Editing a minibinder against a NUDIX domain-containing protein

The target is a NUDIX domain-containing protein from Eubacterium.

Target sequence: MERGAQTTGDITYCVGNRRFNFRAAALMIHEDRLLVMRDRRNPYCYLPGGRVSFGETAEEALRRELLEEMGLDLKIERLAWVAETFFTDDMSREHFHEIGFYYVVDAADENLLRQGEAFEHIEDNGNQLKFSWIPLDAVPQAYLYPIFIRDCIRDIPEQVEHIVVYE

Starting binder sequence: NEEKEEVVEILDEIYDALLARYALDPNDEESKNKVIWFLQQFIDYLKDDDDYEEVKEDLEEMLERLKQ

A model of the two together, with the target as the first chain:
């Protein structure tokens, strides 16, 4: 269980080397900076969030994941993107077909901002997560997943959009 | 309190800062080479100490990923 030892009911499965994955993630922008997360076992950063489990909505999953990852109960403002993302994971070699729900989340929360430009949180399973606010101007060059965020971060839609991404 | 534990904590902080810098621009070869070089130093410092075997394995895995 590599993704933080989550529930056994995660909505993910494989057929041969092809993997379906259902994910919810947070877009948190404050003063022209995006909040990103790193798990030290990986050289890249990514948006806070995680897999959706059976019995919860994607919004409920995101709230649960943010509580687990950051210790905060943050307000989800709206769904911005429903993305179908196709990529090959370098470690597992699995060909992913991922459905991702990308939510705008309240980034002006006092408890979040109090933690400063960079902070960390240790999950119950001992996994250490590192968070930092990166300038939006740095996002296009950053080693950031999903890749489409690098191009689209300044164009977050007001009404939900369905997108298809081949990475 | 062992002096080695204090040194390992410092090395870990430096390593994290180098990784964070690399993640801001993975096409910067100088930044990547610094991470690779520092990983080699950190791994060597840990040697065969059983207390740090898991940490060393994680560092070796990252080093392999970056060299490819």
């Amino acid at each position: 269980m590599e993704r933080g030892a989550q529930t056994t009911g995660d909505i993910t499965y494989c057929v041969g080397n092809r993997r379906f994955n259902f994910r919810a993630a947070a877009l948190m922008i404050h003063e022209d900076r995006l909040l990103v997360m790193r798990d030290r076992r990986n050289p890249y950063c990514y948006l806070p969030g995680g897999r959706v489990s059976f019995g919860e909505t994607a919004e409920e999953a995101l709230r649960r994941e943010l509580l687990e990852e950051m210790g905060l109960d943050l307000k989800i403002e709206r769904l911005a993107w429903v993305a179908e993302t196709f990529f090959t994971d370098d470690m597992s070699r699995e060909h992913f077909h991922e459905i991702g729900f990308y939510y705008v989340v309240d980034a002006a929360d006092e408890n979040l901002l109090r933690q400063g430009e960079a902070f960390e949180h240790i999950e119950d399973n001992g996994n250490q997560l590192k968070f930092s606010w990166i300038p939006l101007d740095a996002v296009p060059q950053a080693y950031l997943y999903p890749i489409f965020i690098r191009d689209c971060i300044r164009d977050i839609p007001e009404q939900v959009e369905h997108i298809v991404v081949y990475e | 309190n062992e002096e080695k534990e204090e040194v390992v904590e410092i090395l870990d902080e430096i390593y994290d800062a180098l990784l964070a810098r690399y993640a801001l621009d993975p096409n910067d070869e100088e930044s990547k080479n610094k991470v690779i070089w520092f990983l080699q130093q950190f791994i060597d410092y840990l040697k065969d100490d059983d207390d740090y075997e898991e940490v060393k394995e994680d560092l070796e895995e990252m080093l392999e990923r970056l060299k490819q």

Every structure and binding outcome here is a computed prediction, and nothing has been measured.

In the binder's first helix, Leu19 grazes the target's Arg38 and Arg40, Ala23 shares a backbone hydrogen bond with target Tyr143, and Leu24 rests on target Ile134. Does the L19E+A23L+L24F mutant hold on as well as the starting design?

Prediction: No, far less well, and the start remains the running best. No reliable binding position emerges, so no contacts single out one edit.

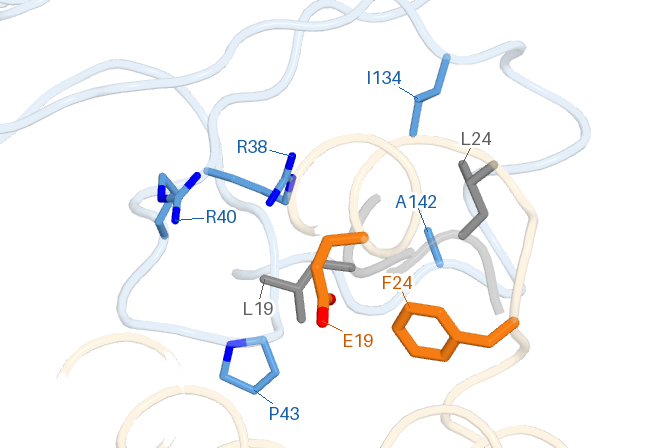
L19E and L24F are overlaid on the earlier pose near target Arg38, Arg40 and Ile134, with old side chains gray, new ones orange and target residues blue. Throughout, dashed lines are the polar contacts of just the one model drawn; the text follows the consensus of the predictions, so the two can differ.

Binder Asp16 forms salt bridges with target Arg38 and Lys130, Ala23 bonds to target Tyr143, and loop residue Asp25 brushes target Gln141. Does D16N+A23E+D25E damage binding?

Prediction: It does, badly, and the mutant is dropped. Its placement is uncertain, but neutral asparagine cannot form salt bridges, which may contribute.

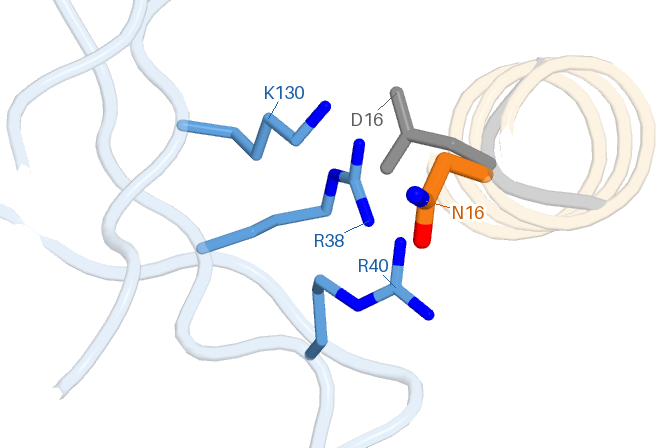
D16N is overlaid on the earlier pose beside target Arg38, Arg40 and Lys130.

The binder's loop residue Pro26 lies against target Ala142 and Tyr143. In its third helix, Met62 covers target Arg41, Asn42 and Pro43, and Leu66 just reaches that proline. Does P26N+M62T+L66F cost us anything?

Prediction: Yes, much binding is lost, and the start stays. No convincing complex forms. Polar replacements for Pro26 and Met62 may remove useful nonpolar surface.

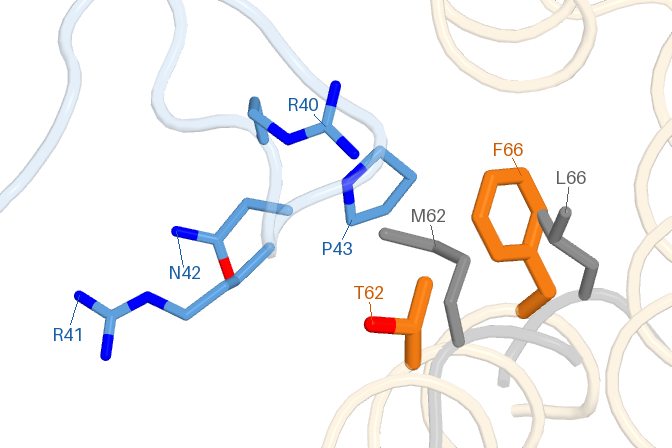
M62T and L66F appear with target Arg40 through Pro43.

Binder Asp16 pairs with target Arg38 and Lys130, Pro26 meets target Ala142 and Tyr143, and Met62 lines the target loop around Asn42. What is the expected outcome of D16L+P26Q+M62A?

Prediction: Probably greatly diminished binding, so none is kept. The binder has no dependable placement, perhaps because it gives up charge and packing together.

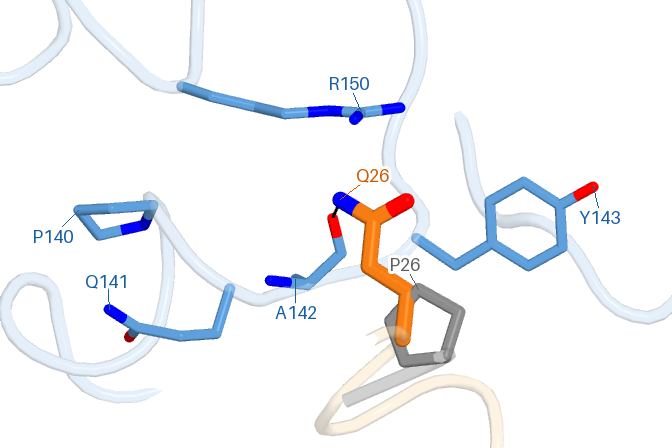
P26Q is shown near target Gln141, Ala142 and Tyr143.

Asp12, in the binder's first helix, forms a salt bridge with target Arg40. Could D12E give a tighter hold?

Prediction: No, a looser one, and the start stays. Glu12 keeps the bridge, but binder Asp16 switches from target Arg38 to Arg40. In this setting, the longer side chain seems to disturb neighboring charge pairs.

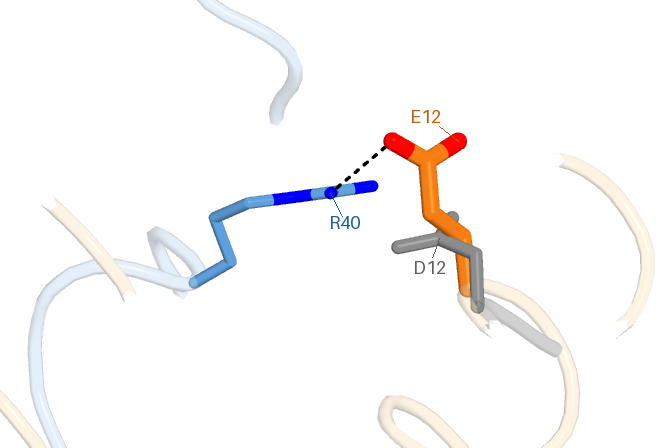
D12E is shown with target Arg40.

Binder Asp16 bridges target Arg38 and Lys130, and Ala20 grazes that arginine. In the third helix, Arg65 hydrogen-bonds to target Asn42 and the Arg41 backbone and leans on target Met91. Does D16Y+A20Y+R65Q hold on as well as before?

Prediction: No, much less well, so it is discarded. No trustworthy pose appears. Lost salt bridges and crowding by two tyrosines are plausible causes.

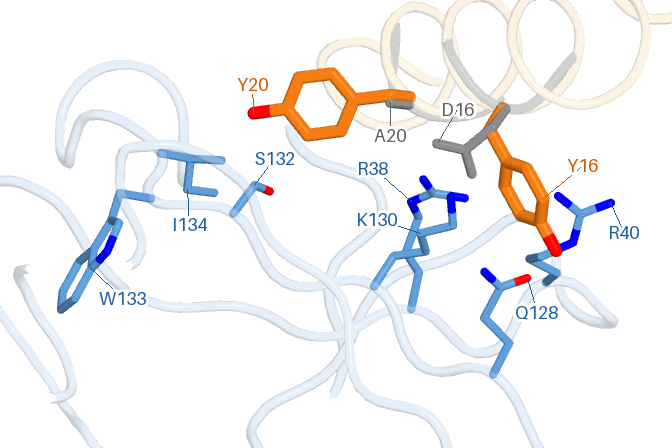
D16Y and A20Y are overlaid on the earlier pose near target Arg38, Lys130 and Ile134.

Binder Ala23 holds target Tyr143 through its backbone. In the binder's third helix, Glu54 has no lasting contact and Glu61 skims target Met91. Does A23I+E54D+E61V damage binding?

Prediction: It doesn't; binding improves, making this the running best. Ile23 keeps the backbone bond and nestles against target Pro43, Tyr44 and Cys45, while Val61 meets target Arg41. Binder Asp12, Leu19 and Arg65 gain contacts with target Lys130, Arg38 and Pro43 respectively, though binder Tyr22 leaves Pro43. Added nonpolar packing probably helps, but the credit cannot be divided among the edits.

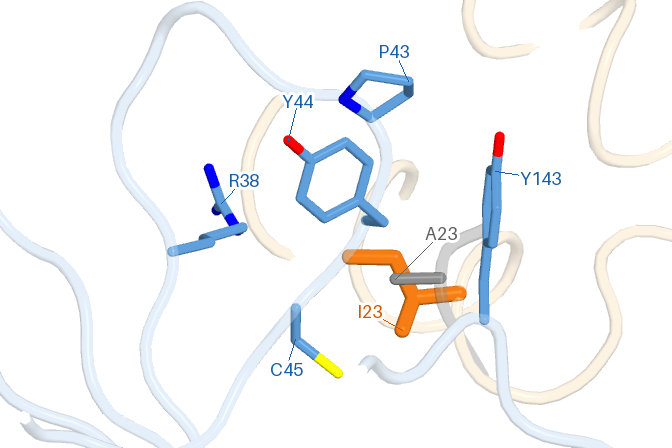
A23I appears with target Pro43, Tyr44, Cys45 and Tyr143.

Tyr15, in the binder's first helix, only brushes target Arg40. Does Y15F cost us anything?

Prediction: No, it gains binding and becomes the running best. Phe15 makes no persistent contact, but binder Leu19 now reaches target Pro43 and Met62 reaches target Arg40. Removing the hydroxyl may let these neighbors settle closer.

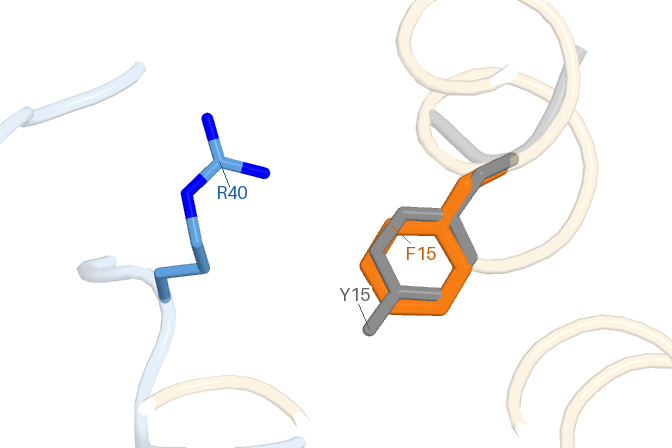
Y15F is shown with target Arg40.

Binder Leu19 lies against target Arg38 and Pro43, while third-helix Val55 and Val61 touch target Arg40 and Arg41 respectively. What is the expected outcome of L19G+V55A+V61I?

Prediction: Probably sharply diminished binding, so the running best stays. Ile61 retains its contact, but Gly19 and Ala55 lose theirs, and binder Ile23 slips off target Pro43 and Tyr44. The smaller residues likely leave gaps, and glycine can also loosen a helix.

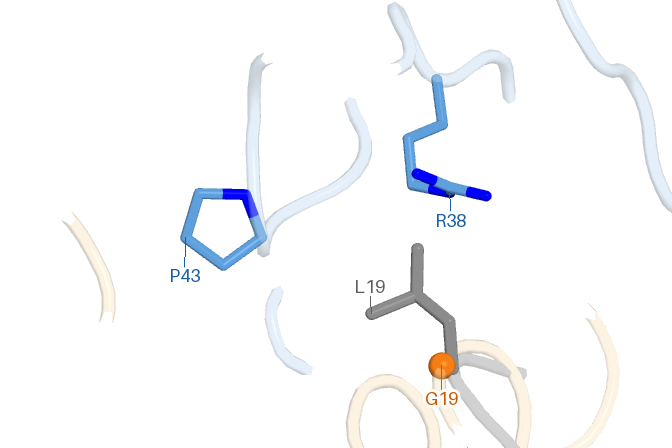
L19G appears beside target Arg38 and Pro43.

Binder Arg65 hydrogen-bonds to target Arg41 and Asn42 and rests against target Pro43 and Met91. Could R65Y give a tighter hold?

Prediction: No, a far looser one, and it is dropped. Tyr65 still touches Pro43 and bonds to target Asp90 and Tyr143, but the binder shifts, pulling its Asp58 and Val61 off target Arg40 and Arg41. Accommodating the ring seems to unseat the third helix.

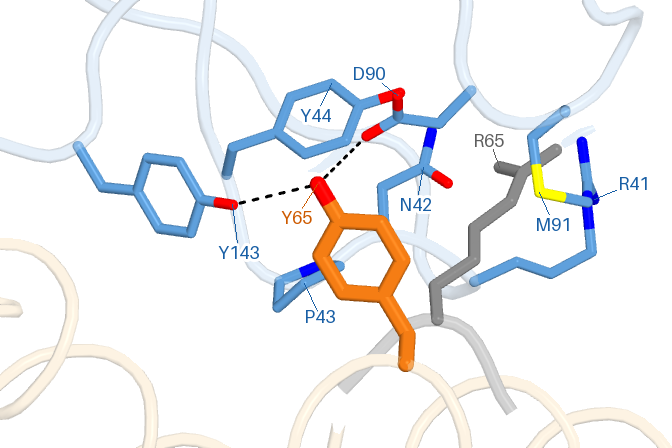
R65Y is shown among target Arg41, Asn42, Pro43, Asp90 and Tyr143.

Gln40, in the binder's second helix, has no regular target partner. Binder Val55 touches target Arg40, and Arg65 bonds to target Arg41 and Asn42. Does Q40K+V55M+R65K hold on as well as before?

Prediction: Yes, and even better, so all three carry forward. Met55 stays on target Arg40. Lys65 keeps target Asn42 and Pro43 but releases Arg41 and Met91, and binder Lys40 finds no partner. These contacts do not explain the gain.

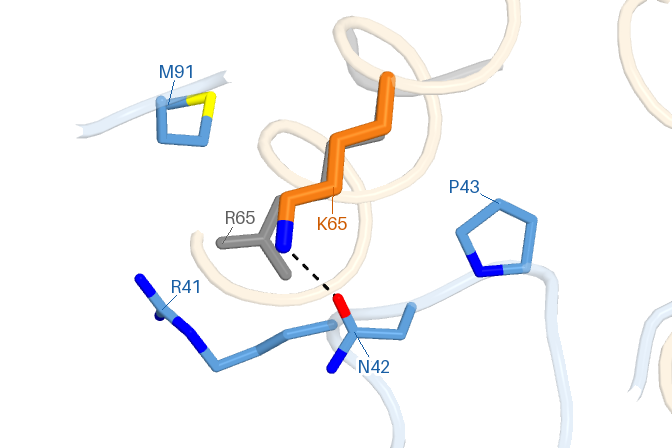
R65K appears with target Arg41, Asn42, Pro43 and Met91.

Binder Leu24 rests on target Ile134, third-helix Leu59 touches target Arg40, and Met62 spans target Arg40 through Pro43. Does L24I+L59F+M62F damage binding?

Prediction: It does, severely, and none is kept. The binder cannot be placed reliably. Two rigid rings may fit this loop less well than leucine and flexible methionine.

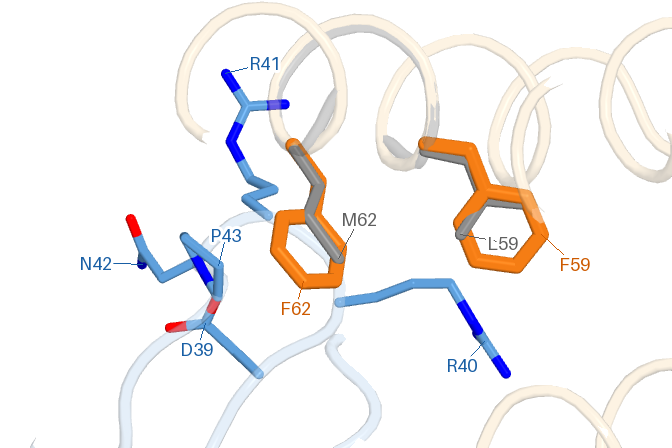
M62F and L59F are overlaid on the earlier pose beside target Asp39 through Pro43.

Binder Asp16 pairs with target Arg38 and Lys130, Leu19 covers target Arg38 and Pro43, and Pro26 meets target Ala142 and Tyr143. Does D16E+L19M+P26A cost us anything?

Prediction: Yes, binding weakens, and the running best stays. Glu16 bridges target Arg38 and Arg40, and neither it nor binder Asp12 now pairs with Lys130. Met19 keeps both partners, Ala26 trades Ala142 for a backbone bond to target Gln141, and binder Ile23 leaves target Pro43 and Tyr44. Rearranged charges and thinner packing may both matter.

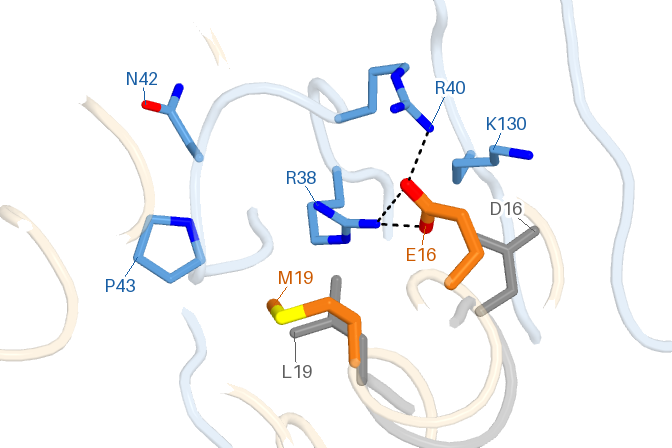
D16E and L19M are shown with target Arg38, Arg40, Pro43 and Lys130.

Binder Asp16 holds its two salt bridges, while Leu24 and Leu66 sit against target Ile134 and Pro43 respectively. What is the expected outcome of D16T+L24M+L66A?

Prediction: Probably much diminished binding, so it is discarded. As with every mutant that removes the charge at position 16, no credible pose emerges, though that loss is never tested alone.

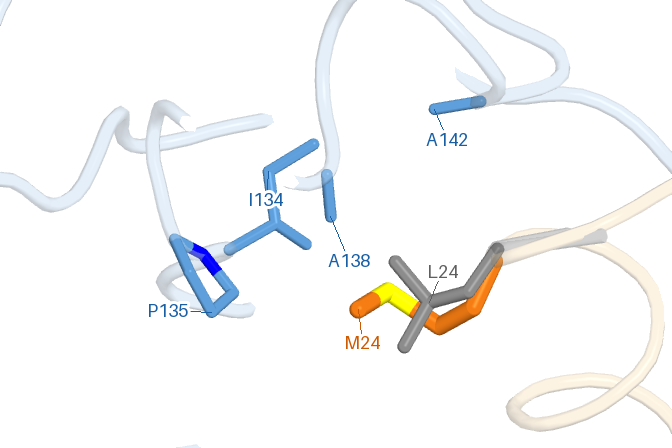
L24M appears near target Ile134, Ala138 and Ala142.

Binder Pro26 sets its ring against target Ala142 and Tyr143. Could P26H give a tighter hold?

Prediction: No, a looser one, so proline stays. His26 keeps Tyr143 and gains a backbone bond to target Gln141 but loses Ala142. Binder Ile23 and Leu59 also leave target Tyr44 and Arg40 respectively. Proline's rigidity may keep the binder's loop suitably shaped.

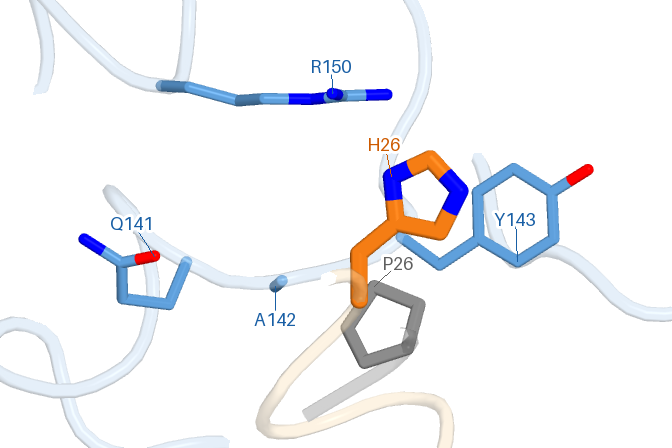
P26H is shown with target Gln141, Ala142 and Tyr143.

Binder Met55 and Leu59 both press on target Arg40, and Leu66 on target Pro43. Does M55A+L59T+L66Y hold on as well as before?

Prediction: No, far less well, and it is dropped. Tyr66 retains Pro43, but binder Ala55, Thr59 and Asp58 no longer lie against Arg40, and Ile23 loses target Pro43 and Tyr44. Uncovering Arg40 probably contributes.

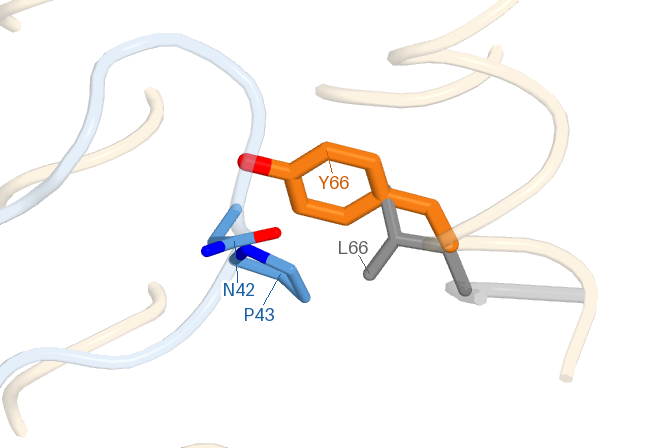
L66Y appears beside target Asn42 and Pro43.

Binder Leu24 touches target Ile134, Met62 lines target Arg40 through Pro43, and Lys65 holds target Asn42 and Pro43. Does L24F+M62H+K65G damage binding?

Prediction: It does, heavily, and the running best stays. No dependable complex forms, possibly because polar histidine and tiny glycine cannot cover the target loop as the long side chains do.

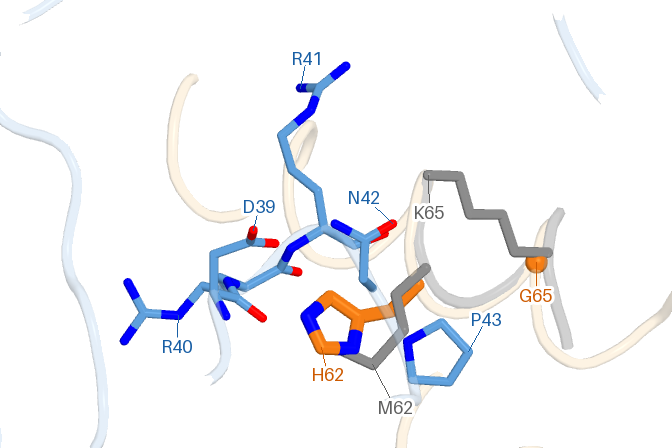
M62H and K65G are overlaid on the earlier pose near target Asp39 through Pro43.

Binder Ile23 fits against target Pro43, Tyr44 and Cys45 and bonds to the Tyr143 backbone. Binder Met55 touches target Arg40, and Lys65 target Asn42 and Pro43. Does I23W+M55W+K65Y cost us anything?

Prediction: Yes, a great deal of binding, so none is kept. The binder docks differently. Trp23 spreads from target Arg38 to Tyr143 without the backbone bond, Trp55 moves to target Arg41, and Tyr65 bonds to target Gln141, Ala142 and Arg150. The rings are probably too bulky for the earlier arrangement.

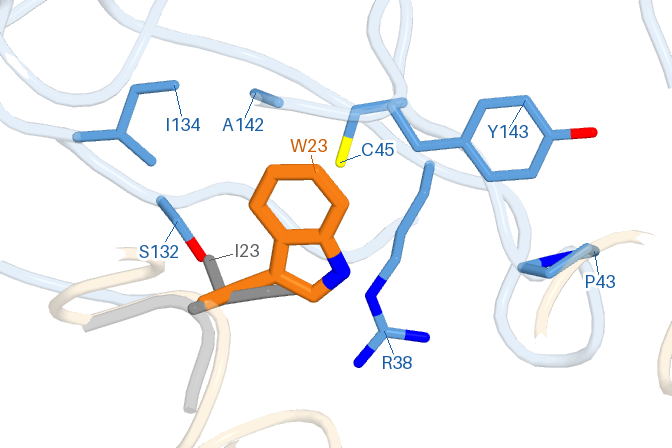
I23W is shown near target Arg38, Cys45, Ile134 and Tyr143, with the old binder overlaid on the new pose.

Binder Asp12 bridges target Arg40 and Lys130, while first-helix Ala20 and loop residue Asp28 have no lasting contacts. What is the expected outcome of D12E+A20L+D28S?

Prediction: Probably improved binding, and it becomes the running best. Glu12 pairs only with Lys130, Leu20 grazes target Ser132 and Ile134, and Ser28 stays free. Binder Asp58 gains a salt bridge to target Arg40, and Ile23 now leans on target Tyr143. Since D12E alone weakens the start, the gain may depend on its companions or on earlier edits.

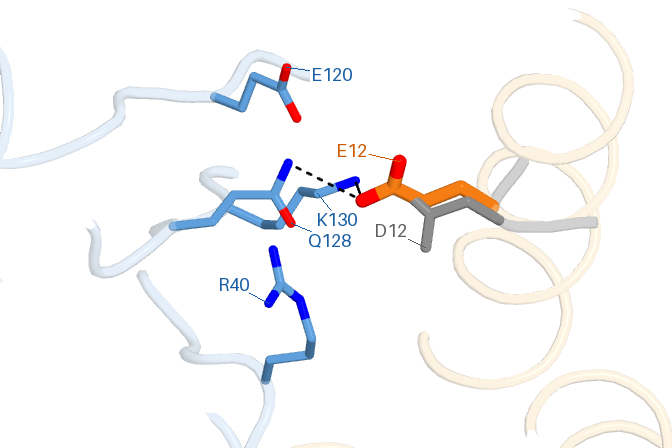
D12E appears with target Arg40, Glu120, Gln128 and Lys130.

This mutant is the overall best and is predicted to bind far better than the start. It carries D12E+Y15F+A20L+A23I+D28S+Q40K+E54D+V55M+E61V+R65K.

Final binder sequence: NEEKEEVVEILEEIFDALLLRYILDPNSEESKNKVIWFLKQFIDYLKDDDDYEDMKEDLEVMLEKLKQ

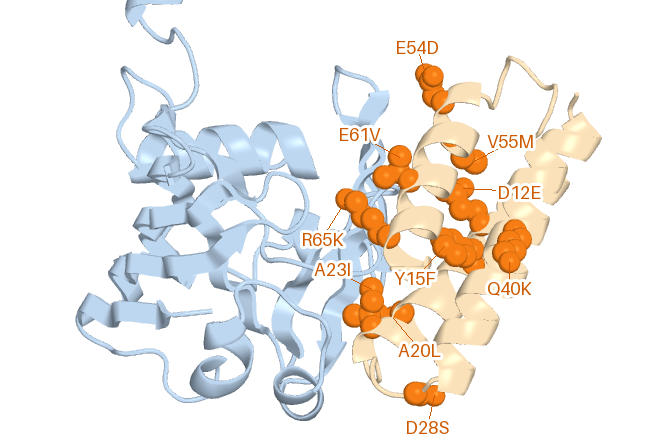
The final complex has the target in pale blue and the binder in pale orange, with side chains that differ from the start as orange spheres.

The predictions favor a first helix with acids facing the target's positive charges: binder Asp16 for target Arg38 and Lys130, and an acid at 12 that also reaches Lys130. Beside them, they favor medium-sized nonpolar side chains, with binder Leu19 on target Arg38 and Pro43, Ile23 on target Pro43 through Cys45 and bonded to the Tyr143 backbone, and Leu24 on target Ile134. Single edits support phenylalanine over tyrosine at binder position 15 and proline over histidine at 26.

Along the third helix, the predictions favor covering the target's Arg40 to Pro43 loop with binder Met55, Leu59, Val61, Met62 and Leu66, while Asp58 pairs with the loop's arginines and lysine or arginine at 65 bonds to target Asn42. They disfavor tyrosine at 65 and, judging from combined edits, neutralizing Asp16, shrinking 19 or 55, replacing Met62, or crowding the interface with large rings.